Shaping a minibinder against a Klausavirus Cas4 family exonuclease

The target is a Cas4 family exonuclease from Klausavirus, or possibly one domain of it. Its binding site spans two helical stretches, a strand and the loops near both ends of the chain.

Target sequence: MTTYPQPLRDLATLVVTAQHAWTTETELQASIAETLKAAGLDPTREVVLSGGLGRVDLMVGKVGVEVKIKGSWQQLTRQVMRYTHAPEIGALLVITTKAAHAQNVPVQANGKPILTVFLNGAF

Starting minibinder, 94 residues: MKKEIKEAIKKYAEAVAKQIYGEGEGSIEKANKALSKADPDGFIQNVLMLYYPLPDMSFEELLEILKKRLSKEEAEEFVKEFKYHLEKAIKKYQ

All structures and binding outcomes here are predicted, not measured. Each candidate makes replacements in the best design so far and is compared with it.

Problem: Should I expect N46R and P53Q in the binder to leave binding intact, or change it?

Solution: Change it, much for the better, by prediction. Both sit in the binder's third helix. N46 hydrogen-bonds to the backbone of target N120, while the longer R46, with several donor groups, also reaches the backbones of target V16 and A18. Q53 trades proline's contact with target L115 for one with T116 and a hydrogen bond to the A102 backbone. The added bonds may explain the gain, and both replacements are carried forward.

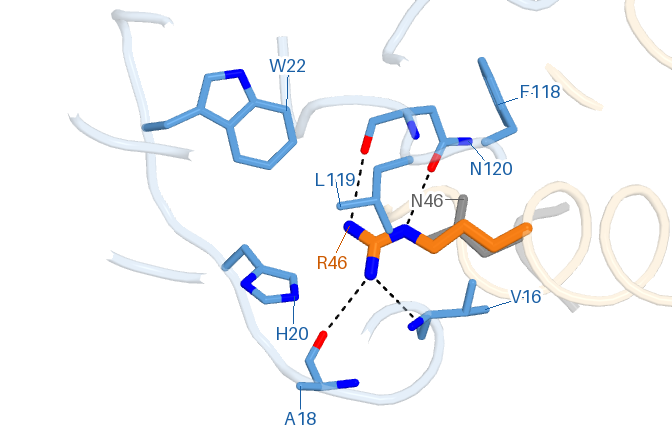
N46R near target V16, A18 and N120, with the old side chain gray, the new one orange and target residues blue. Throughout, dashed lines are the polar contacts of just the one model drawn; only those that persist from model to model count as bonds in the text.

Problem: What is your best estimate of whether E25D with L54M strengthens, weakens or preserves binding?

Solution: Preserves it, by this estimate. Binder loop residue 25 gives up only a marginal contact with target Q103. In another loop, M54 lies against target Y4, R9 and L115 as leucine does, consistent with one hydrophobic side chain standing in for another. Neither is kept.

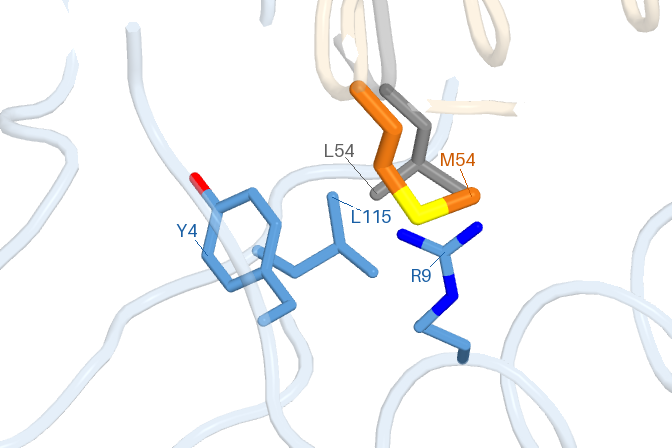
L54M beside target Y4, R9 and L115.

Problem: Suppose G42R and Q45F were introduced into the binder. What would happen to its binding?

Solution: It is predicted to weaken greatly. R42, just before the third helix, rests against target N120. F45 still meets target F118 but cannot make glutamine's hydrogen bond to target N120, and binder R69 loses its bond to the target A18 backbone. Lost polar contacts or added bulk could be responsible, and the pair is dropped.

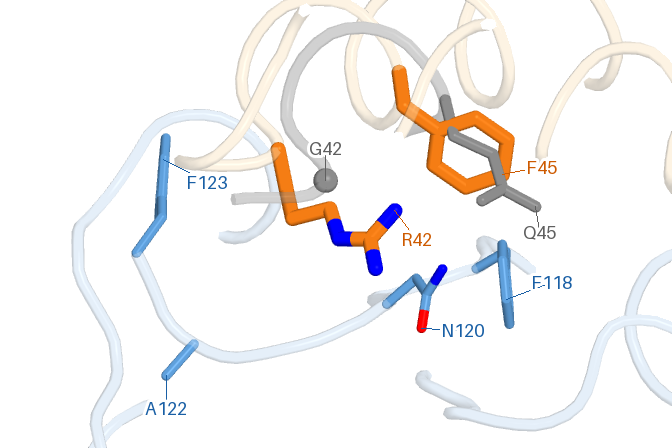
Q45F and G42R near target F118, N120 and F123.

Problem: Could G42L and K68Y boost the binder's affinity?

Solution: No, predicted binding stays level. L42 touches target N120 more fully than glycine, and Y68, in the fourth helix, keeps lysine's contact with target T17. Elsewhere, new contacts with target F123 may offset those lost with target Q103 and A18. The best design so far stands.

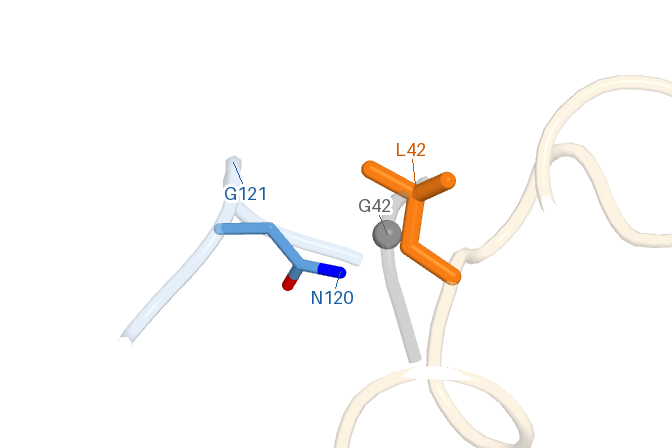
G42L beside target N120 and G121.

Problem: Could R46F and R69K weaken the interaction?

Solution: Yes, the predicted loss is large, and neither is kept. The two arginines hydrogen-bond to the target backbone, R46 at V16, A18 and N120, and R69 at A18. Phenylalanine's ring cannot make such bonds and lysine has less reach, though this explanation is tentative because the candidate cannot be placed reliably on the target.

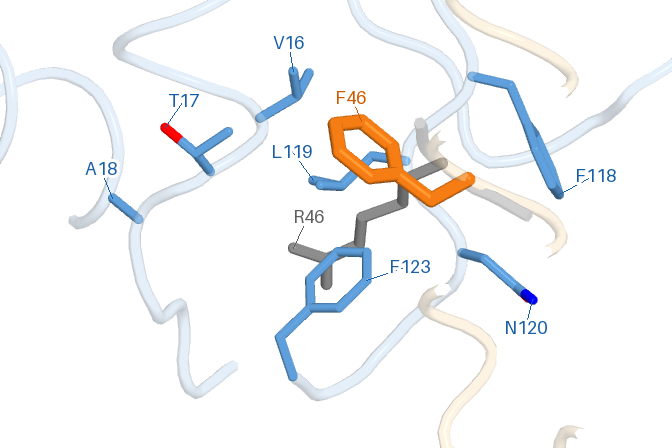
R46F near target V16, A18, L119 and N120.

Problem: Does R46A cost us anything in binding?

Solution: Yes, predicted binding falls. Alanine only grazes target V16, F118 and L119, and the hydrogen bonds to the target backbone disappear. As a lone replacement, it shows that arginine itself contributes in the model, probably through those bonds. R46 stays.

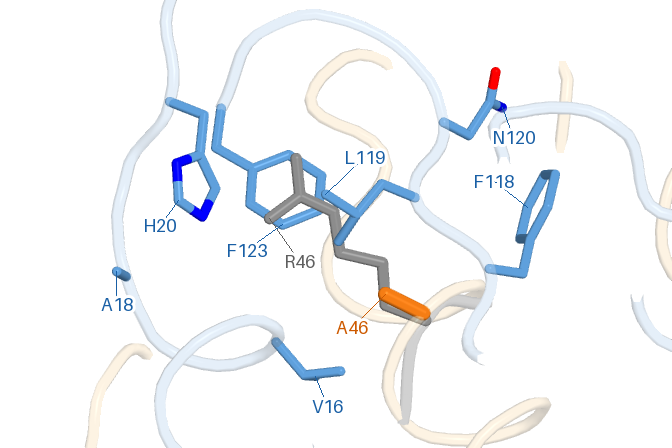
R46A near target V16, F118, L119 and N120.

Problem: Should I expect F43N and R46K to leave binding intact, or change it?

Solution: Change it, much for the worse, by prediction. In the best design so far, F43 of the third helix leans on target T17. Asparagine removes that ring, while lysine keeps the charge of R46 without its broad hydrogen-bonding head. Either could matter, but no dependable bound arrangement emerges, and the pair is discarded.

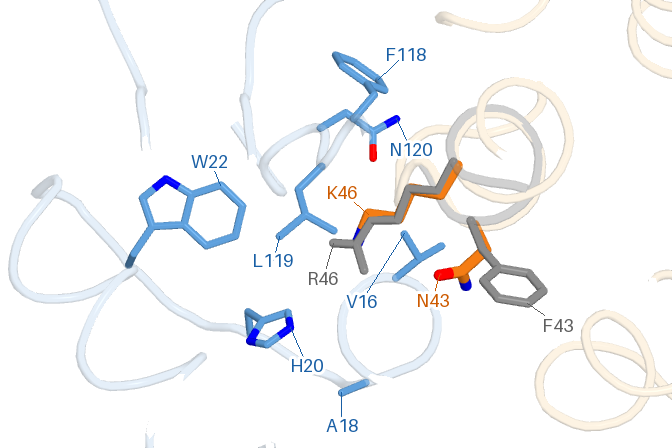
R46K and F43N laid onto the earlier design's pose, near target V16, A18 and N120.

Problem: Would you estimate that Q45W with R46I strengthens, weakens or preserves binding?

Solution: Weakens it greatly, by this estimate. Binder Q45 and R46 both hydrogen-bond to target N120, and a bulky ring next to a branched hydrocarbon plausibly suits that polar spot poorly. The new contacts are too uncertain to describe, and neither replacement is kept.

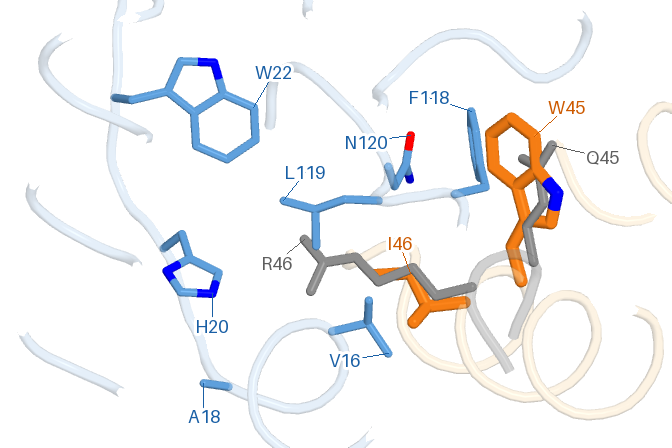
R46I and Q45W near target V16, F118 and N120.

Problem: Suppose the binder carried M57W and I65Q. What would happen?

Solution: Modelled binding weakens sharply. Binder loop residue M57 only skims target R9, while I65 in the fourth helix sits against target T13. Tryptophan might crowd the loop, or glutamine might spoil a nonpolar contact, but there is no trustworthy complex to settle it. Both are set aside.

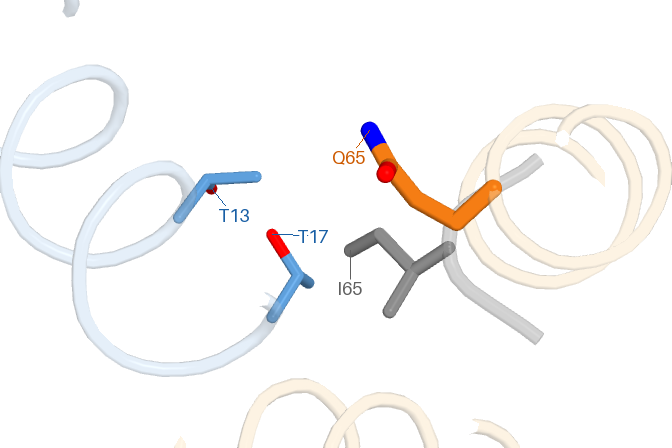
I65Q beside target T13 and T17.

Problem: Could L54M and P55M boost affinity for the target?

Solution: No, binding is expected to stay level. M54 keeps leucine's contacts with target R9 and L115 but not Y4, and M55 sits more loosely on target M1 than proline does. This edge of the interface seems to tolerate some loosening. The best design so far is unchanged.

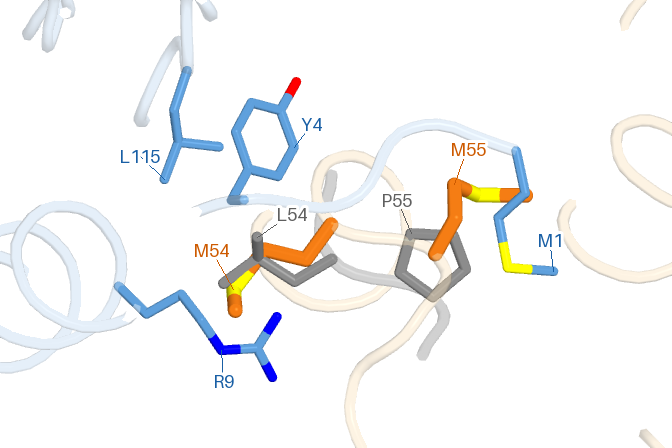
L54M and P55M near target M1, Y4, R9 and L115.

Problem: Could R46K with M57E weaken the interaction?

Solution: Yes, severely, according to the prediction, which finds no convincing placement. Glutamate might seem suited to target R9, which binder M57 brushes, yet the pair fares poorly and is dropped. Both candidates with K46 lose heavily, hinting that charge alone cannot replace arginine's bonds to the target backbone, although neither isolates lysine.

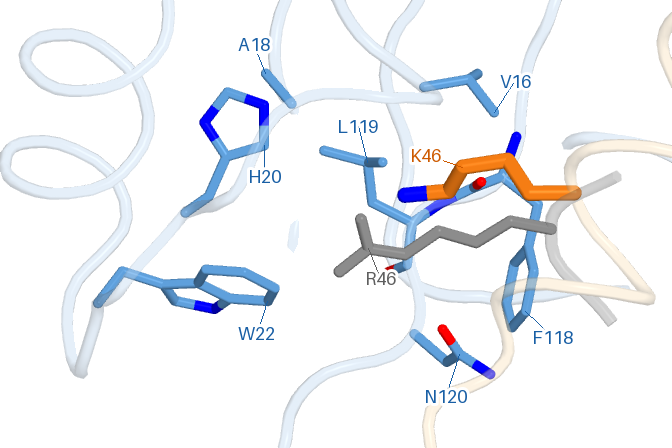
R46K laid onto the earlier design's pose, near target V16, A18 and N120.

Problem: Do Y12F and L54Q cost us anything in binding?

Solution: No, predicted binding improves, and both are carried forward. Binder position 12, in the first helix, has no stable target contact before or after. Q54 retains leucine's contacts with target Y4, R9 and L115 and adds a hydrogen bond to R9. Binder F43 and R46 gain contact with target F123, while binder R69 loses its bond to target A18. The gain could come from the new bond or indirectly from F12.

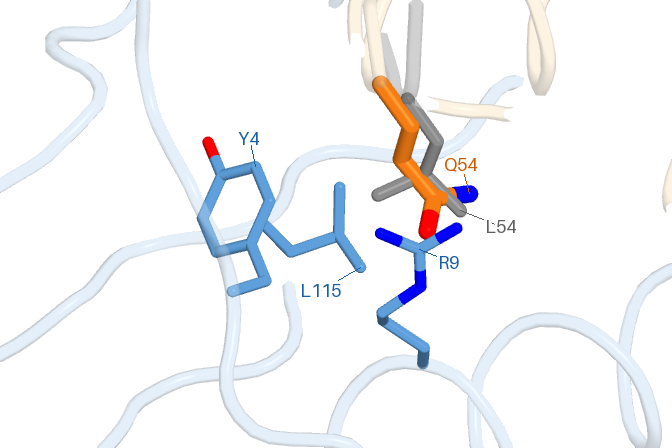
L54Q beside target Y4, R9 and L115.

Problem: Should I expect D56F to leave binding intact, or change it?

Solution: Change it, with a large predicted loss. Binder loop residue D56 forms a salt bridge with target R9, whereas uncharged phenylalanine merely brushes target T2. Binder R46 also stops packing against target V16. The lost charge pair is the likeliest cause, and D56 stays.

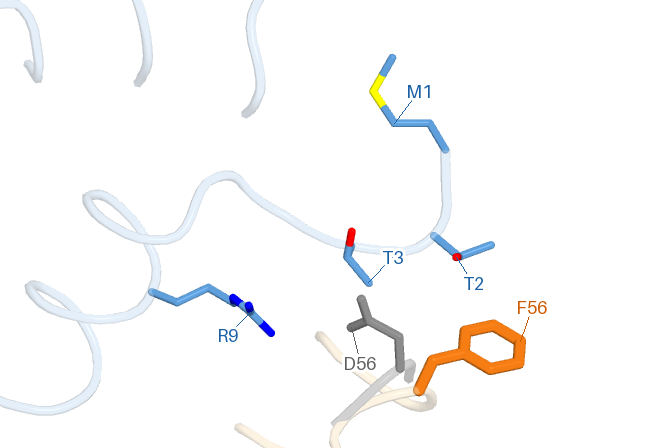
D56F near target M1, T2, T3 and R9.

Problem: What is your best estimate of whether Q54I strengthens, weakens or preserves binding?

Solution: Strengthens it, by this estimate, and I54 is carried forward. Isoleucine gives up the hydrogen bond to target R9 but still nestles against target Y4, R9 and L115, so that bond is dispensable. Its branched shape may fit their nonpolar surfaces better. Farther away, binder E29 meets target Q103 and binder D41 gains a backbone hydrogen bond with target F123, while binder R46 loses a bond to target G121.

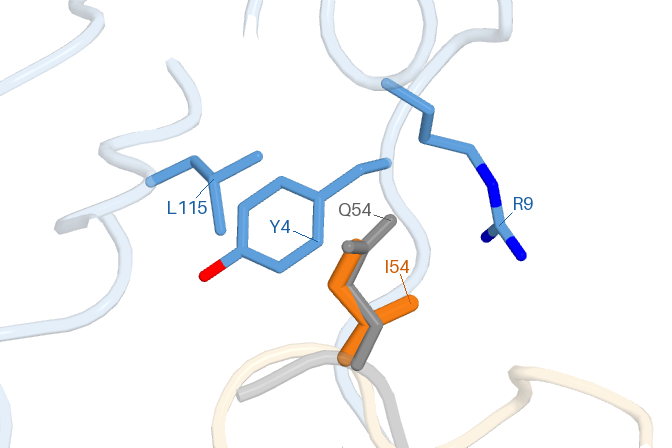
Q54I beside target Y4, R9 and L115.

Problem: Suppose E61Q and R69I were introduced into the binder's fourth helix. What would happen?

Solution: Binding is predicted to weaken. Neutral Q61 loses glutamate's salt bridge and hardly reaches target R9. I69 contacts target T17 where arginine contacts target F123. The salt bridge is a plausible cause, though the two effects cannot be separated. Neither replacement is kept.

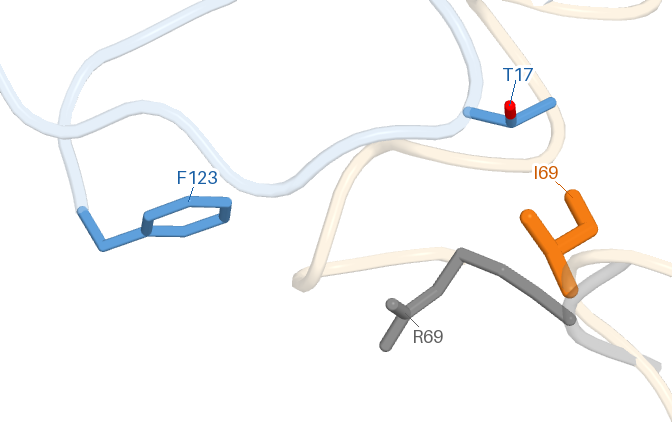
R69I near target T17 and F123.

Problem: Could R46T boost the binder's affinity?

Solution: No, it greatly reduces predicted binding. Threonine still touches target V16 and L119 and bonds to the N120 backbone, but appears too short to bond to the V16 and A18 backbones. Binder D41, G42 and R69 also lose contacts with target N120 or F123, suggesting that arginine helps hold the target's tail in place. R46 stays.

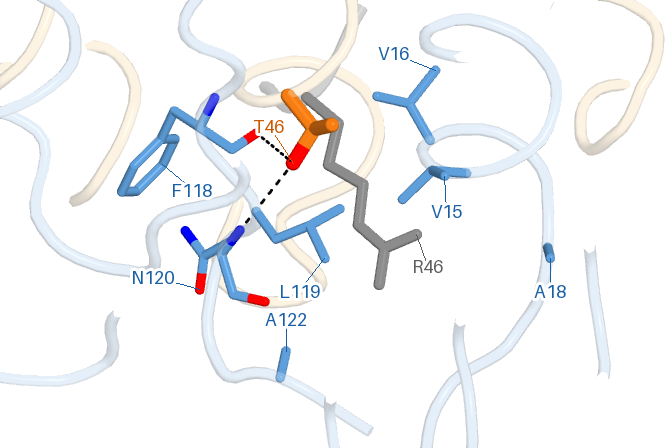
R46T near target V16, A18, L119 and N120.

Problem: Could F43K and Q45F weaken the interaction?

Solution: Yes, the expected weakening is large, and both are dropped. They remove the binder ring that lies against target T17 and F123 and the amide that bonds to target N120. Either loss could matter, but the modelled complex is too uncertain to show what replaces those contacts.

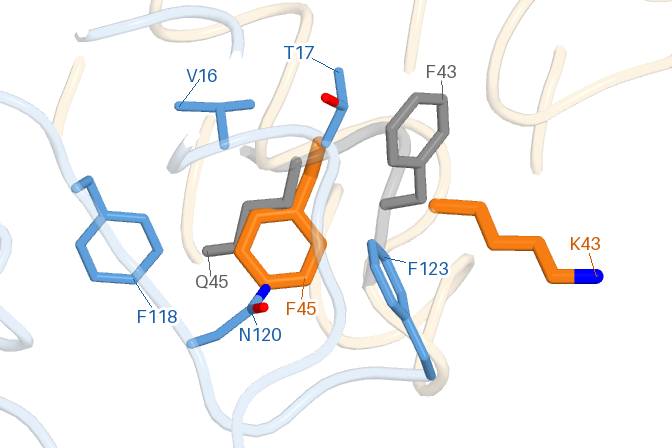
Q45F and F43K laid onto the earlier design's pose, near target T17, F118, N120 and F123.

Problem: Do D41L and D56H cost us anything in binding?

Solution: Yes, computed binding declines. Binder loop residue 41 keeps its hydrogen bond with target F123, which uses only backbone atoms. H56 loses aspartate's salt bridge with target R9 and contact with T3, and only grazes target M1. As with D56F, the missing negative charge is the probable cause. Neither is kept.

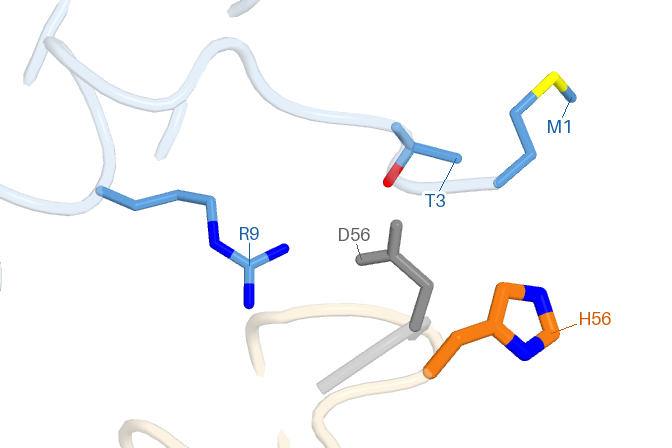
D56H near target M1, T3 and R9.

The best design overall carries Y12F, N46R, P53Q and L54I relative to the start. It is predicted to bind far better than the starting design, with a confidently modelled interface.

Final sequence: MKKEIKEAIKKFAEAVAKQIYGEGEGSIEKANKALSKADPDGFIQRVLMLYYQIPDMSFEELLEILKKRLSKEEAEEFVKEFKYHLEKAIKKYQ

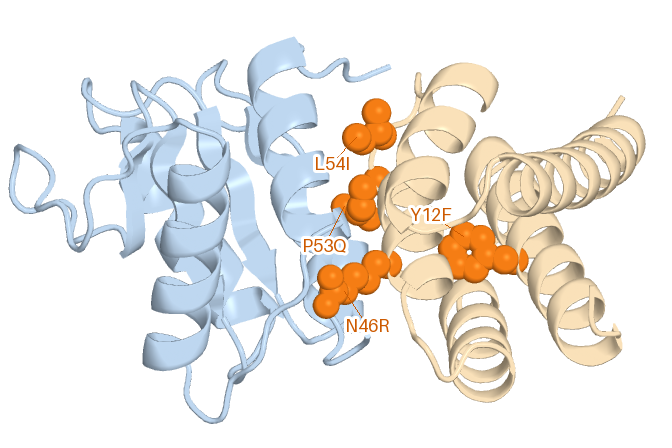
The whole final complex, with the target pale blue, the binder pale orange and side chains that differ from the start as orange spheres.

The predictions favor, above all, arginine at binder position 46, reaching the backbones of target V16, A18 and N120. Alanine and threonine each do worse there on their own. Around it, the favored binder has aromatic F43 against target T17 and F123, polar Q45 bonded to target N120, and Q53 bonded to the target A102 backbone, though these three are tested only in pairs.

Near target R9, the predictions favor negative charge at binder position 56 and, less certainly, 61. At binder position 54 they prefer hydrophobic isoleucine to glutamine against target Y4, R9 and L115. They argue against shortening the binder's R46, removing the acids that pair with target R9 and, on paired evidence only, placing a large aromatic side chain at binder position 45.